Mutational analysis of a minibinder against a Snodgrassella DUF1090 protein

The target was a DUF1090 domain-containing protein from Snodgrassella.

Target sequence: MNYSRTLEGTLLALALSATFSAIAADNWQTCKEKQQQIEKQLQYARANNNQKQINRLNIQKTDIAQNCSNEDLRQKYTQKIDKLTNKINENQRKLDKAQAKGDIDKVTDLQNKLNENKAKLQQAKQNFARFEQAAKQ

Starting binder sequence: LIKEIKETVDKIFDLQFILQRMESAGAGGAGSDAADEMEDALEKELAEAQAELEKLLEELANA

Structure prediction before any mutation:
Amino acid sequence: MNYSRTLEGTLLALALSATFSAIAADNWQTCKEKQQQIEKQLQYARANNNQKQINRLNIQKTDIAQNCSNEDLRQKYTQKIDKLTNKINENQRKLDKAQAKGDIDKVTDLQNKLNENKAKLQQAKQNFARFEQAAKQ
Amino acid sequence: LIKEIKETVDKIFDLQFILQRMESAGAGGAGSDAADEMEDALEKELAEAQAELEKLLEELANA
């Protein structure tokens, strides 16, 4: 009895290890890292007989193999950093305006947005540095 | 608990598929504010689902 539950738990544990060994969209993967993640996720989906996700993962695998380029990813990630920087500048300009008007509720909202976007930018810069090192290898 | 883990993993897969389809459709070049906000919202949902999975795995380890 416990061995039947242990087998199901073991398959789930293997699949969870494969799922968590790969980073979500926040980790800014190279093409090779995307391929490695897809293979681990396929192992999980197959072990669970999840035909819907097997089909979707195979579509993703083929798309990466045919269309992924680290140079295209670098351009995309650079654009994300540029957009965050522009958002921070815009949030700062709006904050200065709200402070001049004494609009306390707007000041609080804009300060929160500014802090969030600055944290995202710092993480994005770290992720980009990791991506560039991984892409050289 | 195992059901919740499987449902959360399925949600992660669904979000990843949607995000990759958006990238393949050329959303990386289209540059609309609405598309950027949708991508950001989906990336937030993905991060939340991954955090939920981590929480569920901790609960599993403590059971």

All structures and binding outcomes were computed, and none was tested by experiment.

The first design, Q16N+F17K+R21L, was computed to be strongly unfavorable. In the starting binder, Q16 hydrogen-bonded to target Q41, F17 lay against target R56 and Q60, and R21 only grazed target I59. The variant could not be placed reliably, so its contacts were unknown. Replacing an aromatic ring with a positive charge beside target R56 may have contributed.

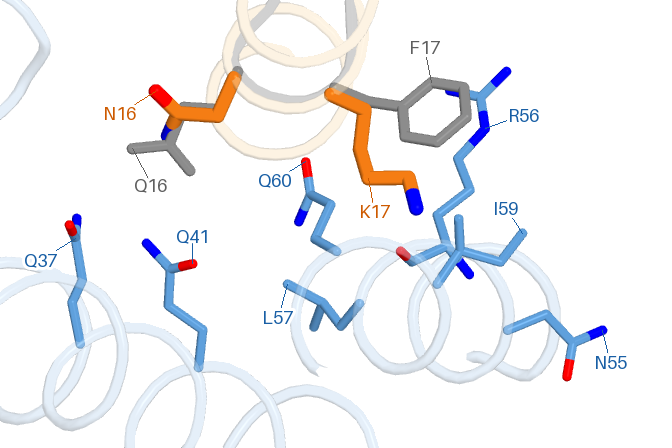
Binder F17K and Q16N, overlaid on the parent pose near target Q41, R56 and Q60, with old side chains gray, new ones orange and target residues blue. Here and below, any dashes link polar atoms that lie close in one sampled model; only those that persist from model to model count as bonds in the text.

With D14Y+E23N, computed binding fell sharply. Binder D14 had formed salt bridges with target K52 and R56 and a hydrogen bond to Q53, while binder E23 had paired with target K76. No reliable pose emerged, plausibly because neither neutral replacement could complement these basic residues.

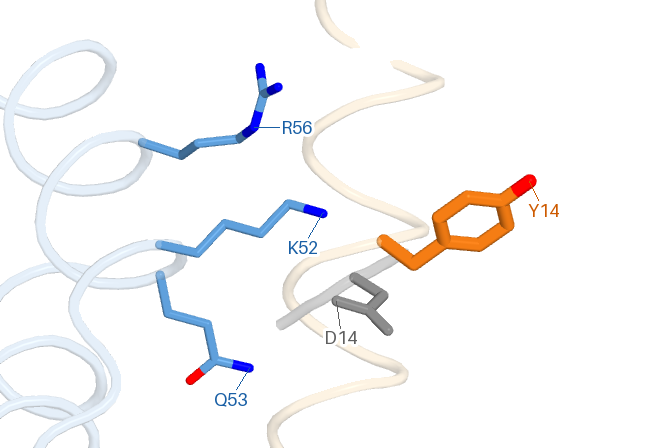
Binder D14Y with target K52, Q53 and R56.

V9A+F13Y+Q20L lowered computed binding greatly. Binder A9 touched target F20 instead of Y44. Binder Y13 kept the phenylalanine's contacts, added target F20 and L57, and hydrogen-bonded to the target Q41 backbone. Binder L20 still met target Q60 but could not make the glutamine's hydrogen bonds to Q60 and D63. The losses apparently outweighed the gains, although no mutation was isolated.

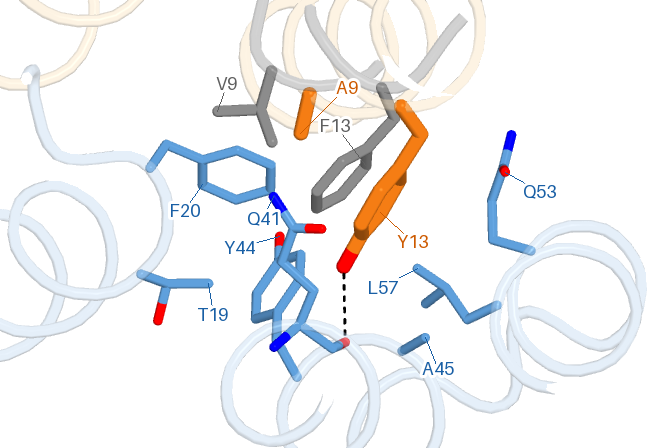
Binder F13Y and V9A with target F20, Q41, Y44 and L57.

V9I+A27R+G31P was computed to be favorable and became the parent sequence. In the binder's first helix, valine at position 9 had contacted only target Y44, whereas the larger isoleucine also reached L16 and F20. In the binder loop, R27 gained a contact with target N67, and P31 made no lasting contact. Fuller hydrophobic packing was a plausible explanation, but the loop mutations could have shared the credit.

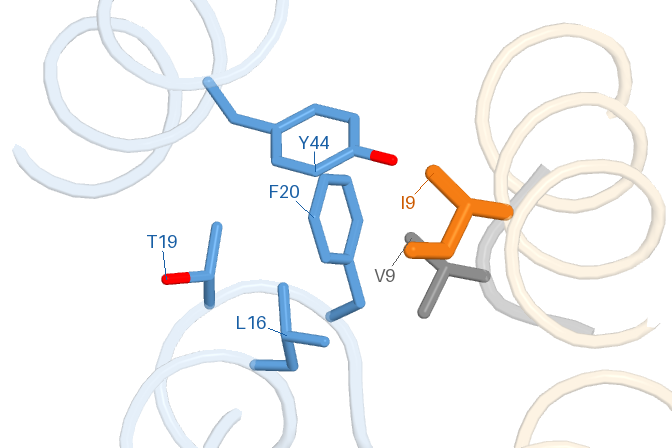
Binder V9I with target L16, F20 and Y44.

Computed binding went up with Q20F+E43N, which was carried forward as the new parent sequence. Binder position 20 gave up its hydrogen bonds to target Q60 and D63, and the ring instead rested against I59, Q60 and D63. In the second helix, binder N43 lost the glutamate's salt bridge to target K80. Elsewhere, binder D10 gained bonds to target K52 and Q53, and binder Q16 to target Q60. A broad ring may have suited the aliphatic parts of this largely polar surface.

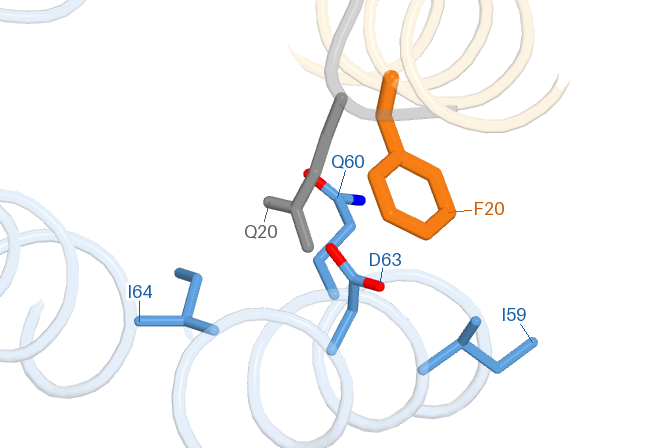
Binder Q20F with target I59, Q60 and D63.

R27V+D36E+E54R was computed to be unfavorable. Binder V27 lost the salt bridge that R27 now made with target D63, while binder E36 preserved the pairing with target K83. Binder R54 reached target F20, but the pose shifted and binder I9 and L53 lost that ring. The new contact probably did not repay these losses.

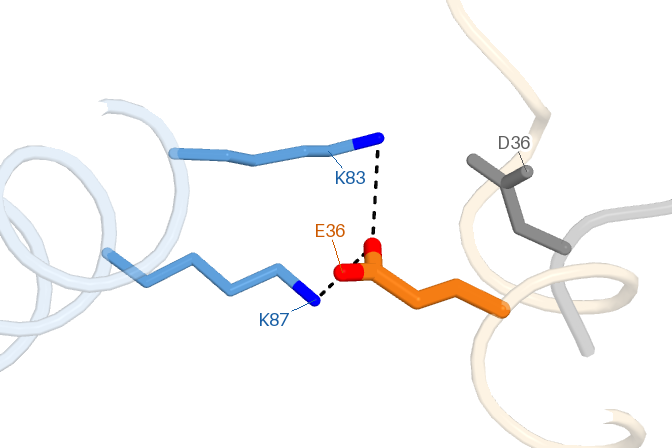
Binder D36E with target K83 and K87.

F13L+L60Y left computed binding essentially unchanged, and the parent sequence was retained. Binder L13 lost target Y44 but kept F20, Q41, Q53 and L57, suggesting that a smaller hydrophobic side chain could fill most of the site. Binder Y60 touched only target L12, where leucine had also met G9 and A13.

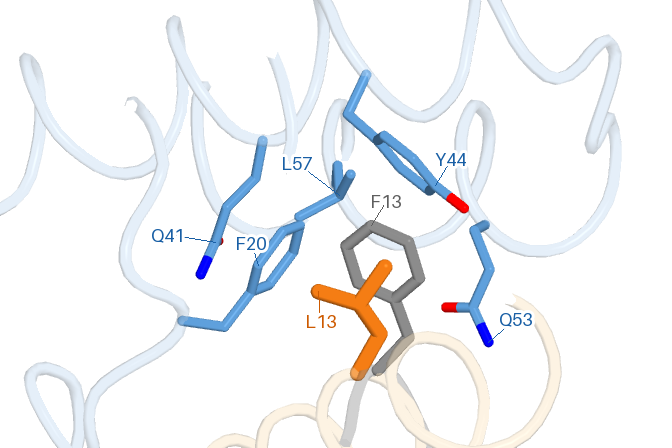
Binder F13L with target F20, Q41, Y44, Q53 and L57.

K6H+F13L+I18D was computed to be neutral. Binder H6 hydrogen-bonded to target Y44 and N48, which lysine had only brushed. Binder L13 again lost target Y44, and binder position 18 had no lasting contact as either residue. The added hydrogen bonds brought no net gain.

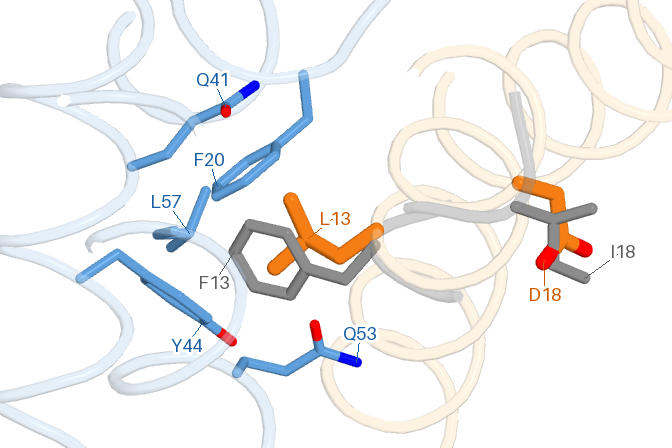
Binder F13L and I18D with target F20, Q41, Y44, Q53 and L57.

For I9W+Q16T, computed binding dropped steeply. Binder W9 kept target F20 and Y44 but exchanged L16 for Q41, and the shorter binder T16 lost the hydrogen bonds to target Q41 and Q60. Binder D10 also lost target N50 and K52, and binder F13 lost target F20. The bulky indole may have disturbed its neighbors just as a polar anchor was removed.

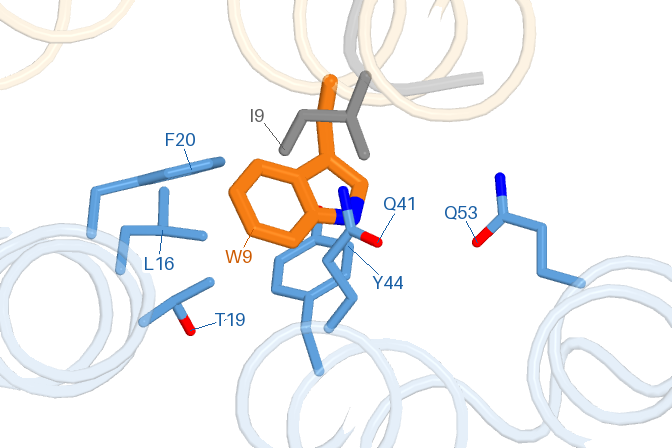
Binder I9W with target L16, F20, Q41 and Y44.

K6H+F13K+G26T proved highly unfavorable in the computation. Binder K13 kept target Q41 and Q53 but lost the hydrophobic F20, Y44 and L57. Binder H6 hydrogen-bonded to target Y44, binder T26 skimmed target K76, and the pose moved. Since K6H had been tolerated earlier, the charge introduced into a hydrophobic site was the likeliest cause.

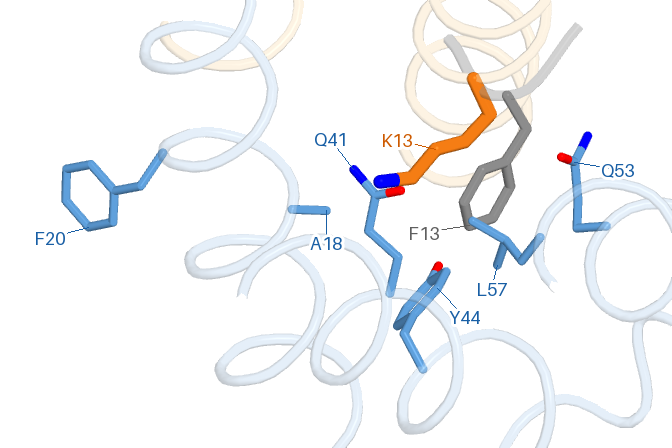
Binder F13K with target F20, Q41, Y44, Q53 and L57.

Computed binding held steady with F13L+K44E+E54A. Binder L13 retained target Q41, Q53 and L57, though it lost both F20 and Y44 this time. Binder positions 44 and 54 made marginal contact at most, before or after mutation, which probably explained their tolerance.

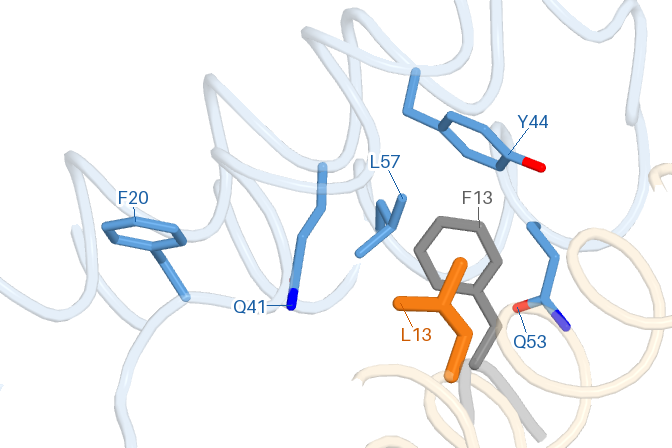
Binder F13L with target F20, Q41, Y44, Q53 and L57.

F17Y+F20L+A63L brought computed binding down. Binder Y17 preserved the contacts with target R56 and Q60, but binder L20 kept only Q60, losing I59 and D63. The terminal binder L63 made no lasting contact, and binder I9 and F13 both lost target F20. Leucine may have covered too little surface at binder position 20, although it was never tested alone.

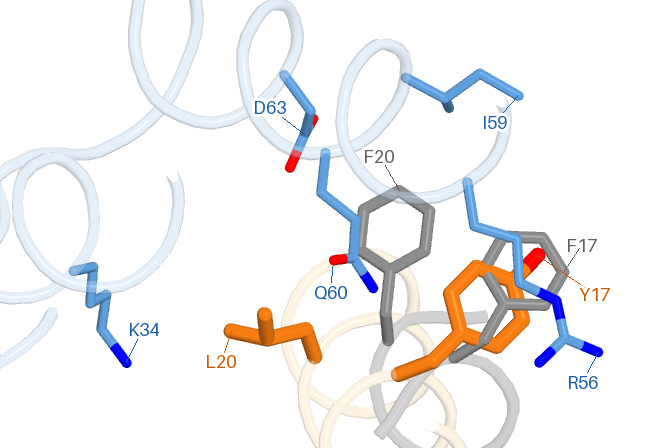
Binder F20L and F17Y with target R56, I59, Q60 and D63.

L60Y+A63Q made no appreciable difference to computed binding. Binder Y60 kept target L12 and traded G9 and A13 for a hydrogen bond to E8, while binder Q63 stayed clear of the target. Binder I2 and I5 gained target L12, perhaps offsetting the loss of binder D10's bonds to target K52 and Q53.

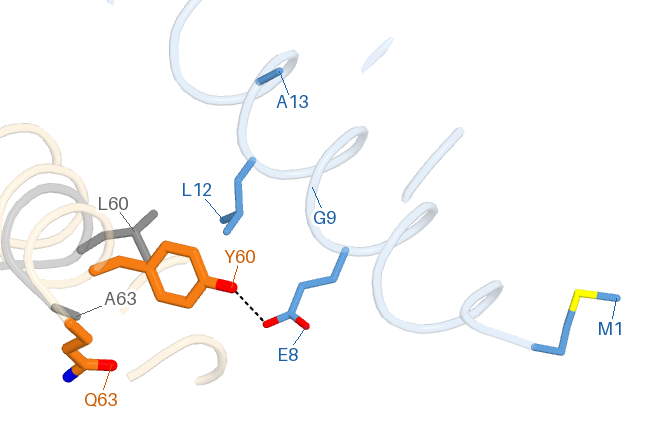
Binder L60Y and A63Q with target E8, G9, L12 and A13.

F13W+Q16R+E23D was computed to be markedly unfavorable. Binder W13 lost target F20 and Y44, and binder R16 hydrogen-bonded to target S21 instead of Q41 and Q60. Binder D23 kept the salt bridge to target K76 and added one to K34. The pose shifted, separating binder I9 from target F20 and Y44. Because L13 had lost the same aromatic contacts without penalty, this wider displacement by larger side chains seemed the better explanation.

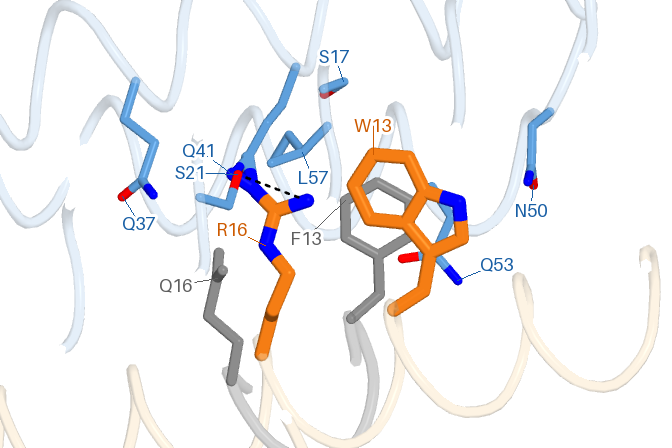
Binder F13W and Q16R with target S21, Q41, Q53 and L57.

With I5Y+R27Y+L46F, computed binding went down substantially. Binder Y5 made firmer contact with target L16, and binder F46 newly reached target I23 and A24, but binder Y27 lost the salt bridge to target D63. Both designs that removed R27 thus fared worse, although the contacts did not account for a decline this large.

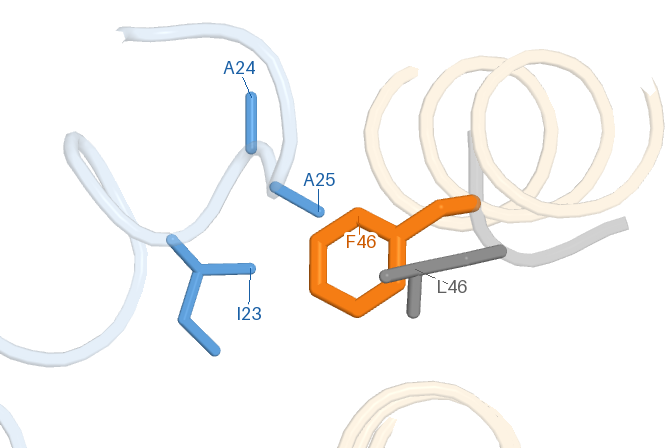
Binder L46F with target I23, A24 and A25.

K11R+E52R had no clear effect on computed binding. Neither binder position contacted the target persistently before or after mutation. Binder D10 again lost its bonds to target K52 and Q53, suggesting that these were dispensable.

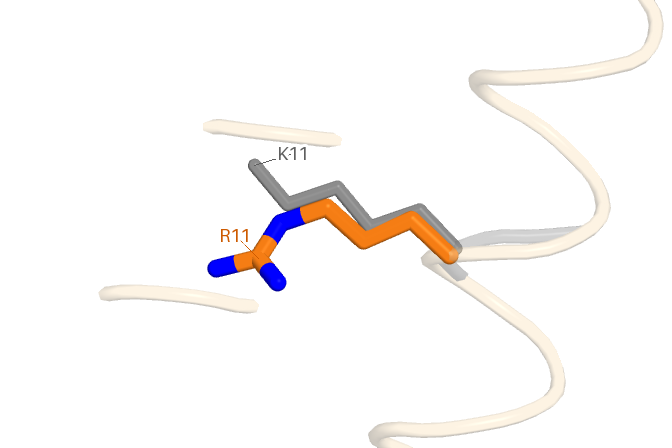
Binder K11R, with no target residue close enough to be drawn.

K6R+F17L+F20H caused a large fall in computed binding. Binder K6 had been peripheral, but binder F17 and F20 had together covered target R56, I59, Q60 and D63. The variant had no dependable pose, possibly because one ring was removed and the other made smaller and more polar.

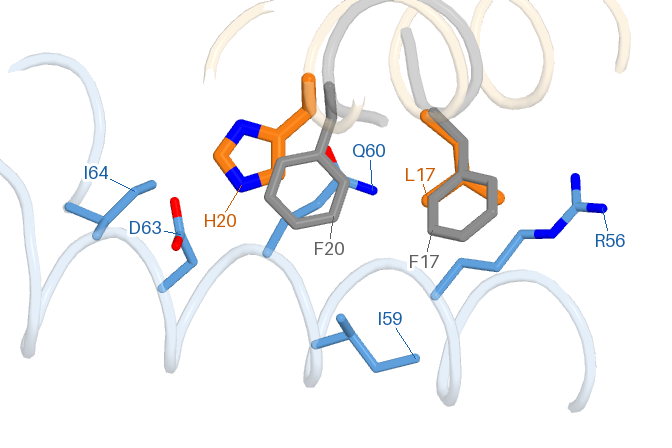
Binder F20H and F17L, overlaid on the parent pose near target R56, I59, Q60 and D63.

The best design overall was V9I+Q20F+A27R+G31P+E43N. Its computed binding was far above that of the starting binder, and its interface was predicted with confidence.

Final binder sequence: LIKEIKETIDKIFDLQFILFRMESAGRGGAPSDAADEMEDALNKELAEAQAELEKLLEELANA

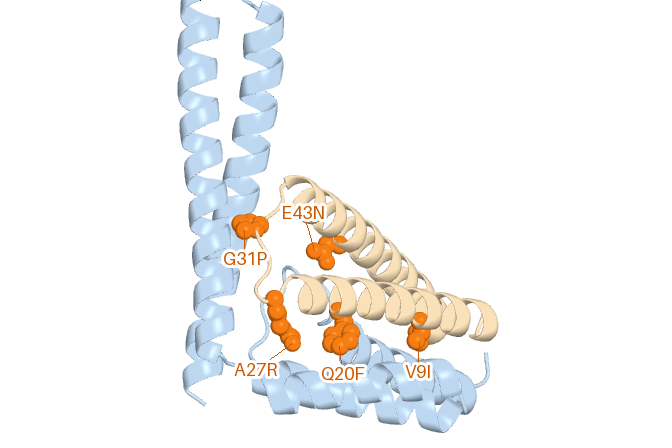
The final complex, with the target pale blue, the binder pale orange and side chains that differ from the start as orange spheres.

The predictions favored an interface carried mainly by the binder's first helix, with the caveat that mutations were always tested in groups. The hydrophobic patch around target L16, F20, Y44 and L57 was best served by isoleucine at binder position 9 and phenylalanine or leucine at 13. The target surface from R56 to D63 suited phenylalanines at binder positions 17 and 20. Around these, the favored polar residues were binder D14 against target K52 and R56, binder Q16 against target Q41 and Q60, binder E23 against target K76 and binder R27 against target D63. Binder D10 and D36 added polar contacts, and binder L53, L57 and L60 extended the hydrophobic face along the second helix.

On the same predictions, the binder changes to avoid were alanine or tryptophan at 9, lysine, tyrosine or tryptophan at 13, replacement of the phenylalanines at 17 and 20 with smaller or charged residues, and loss of D14, Q16 or R27. Additional contacts at the periphery did not by themselves raise computed binding.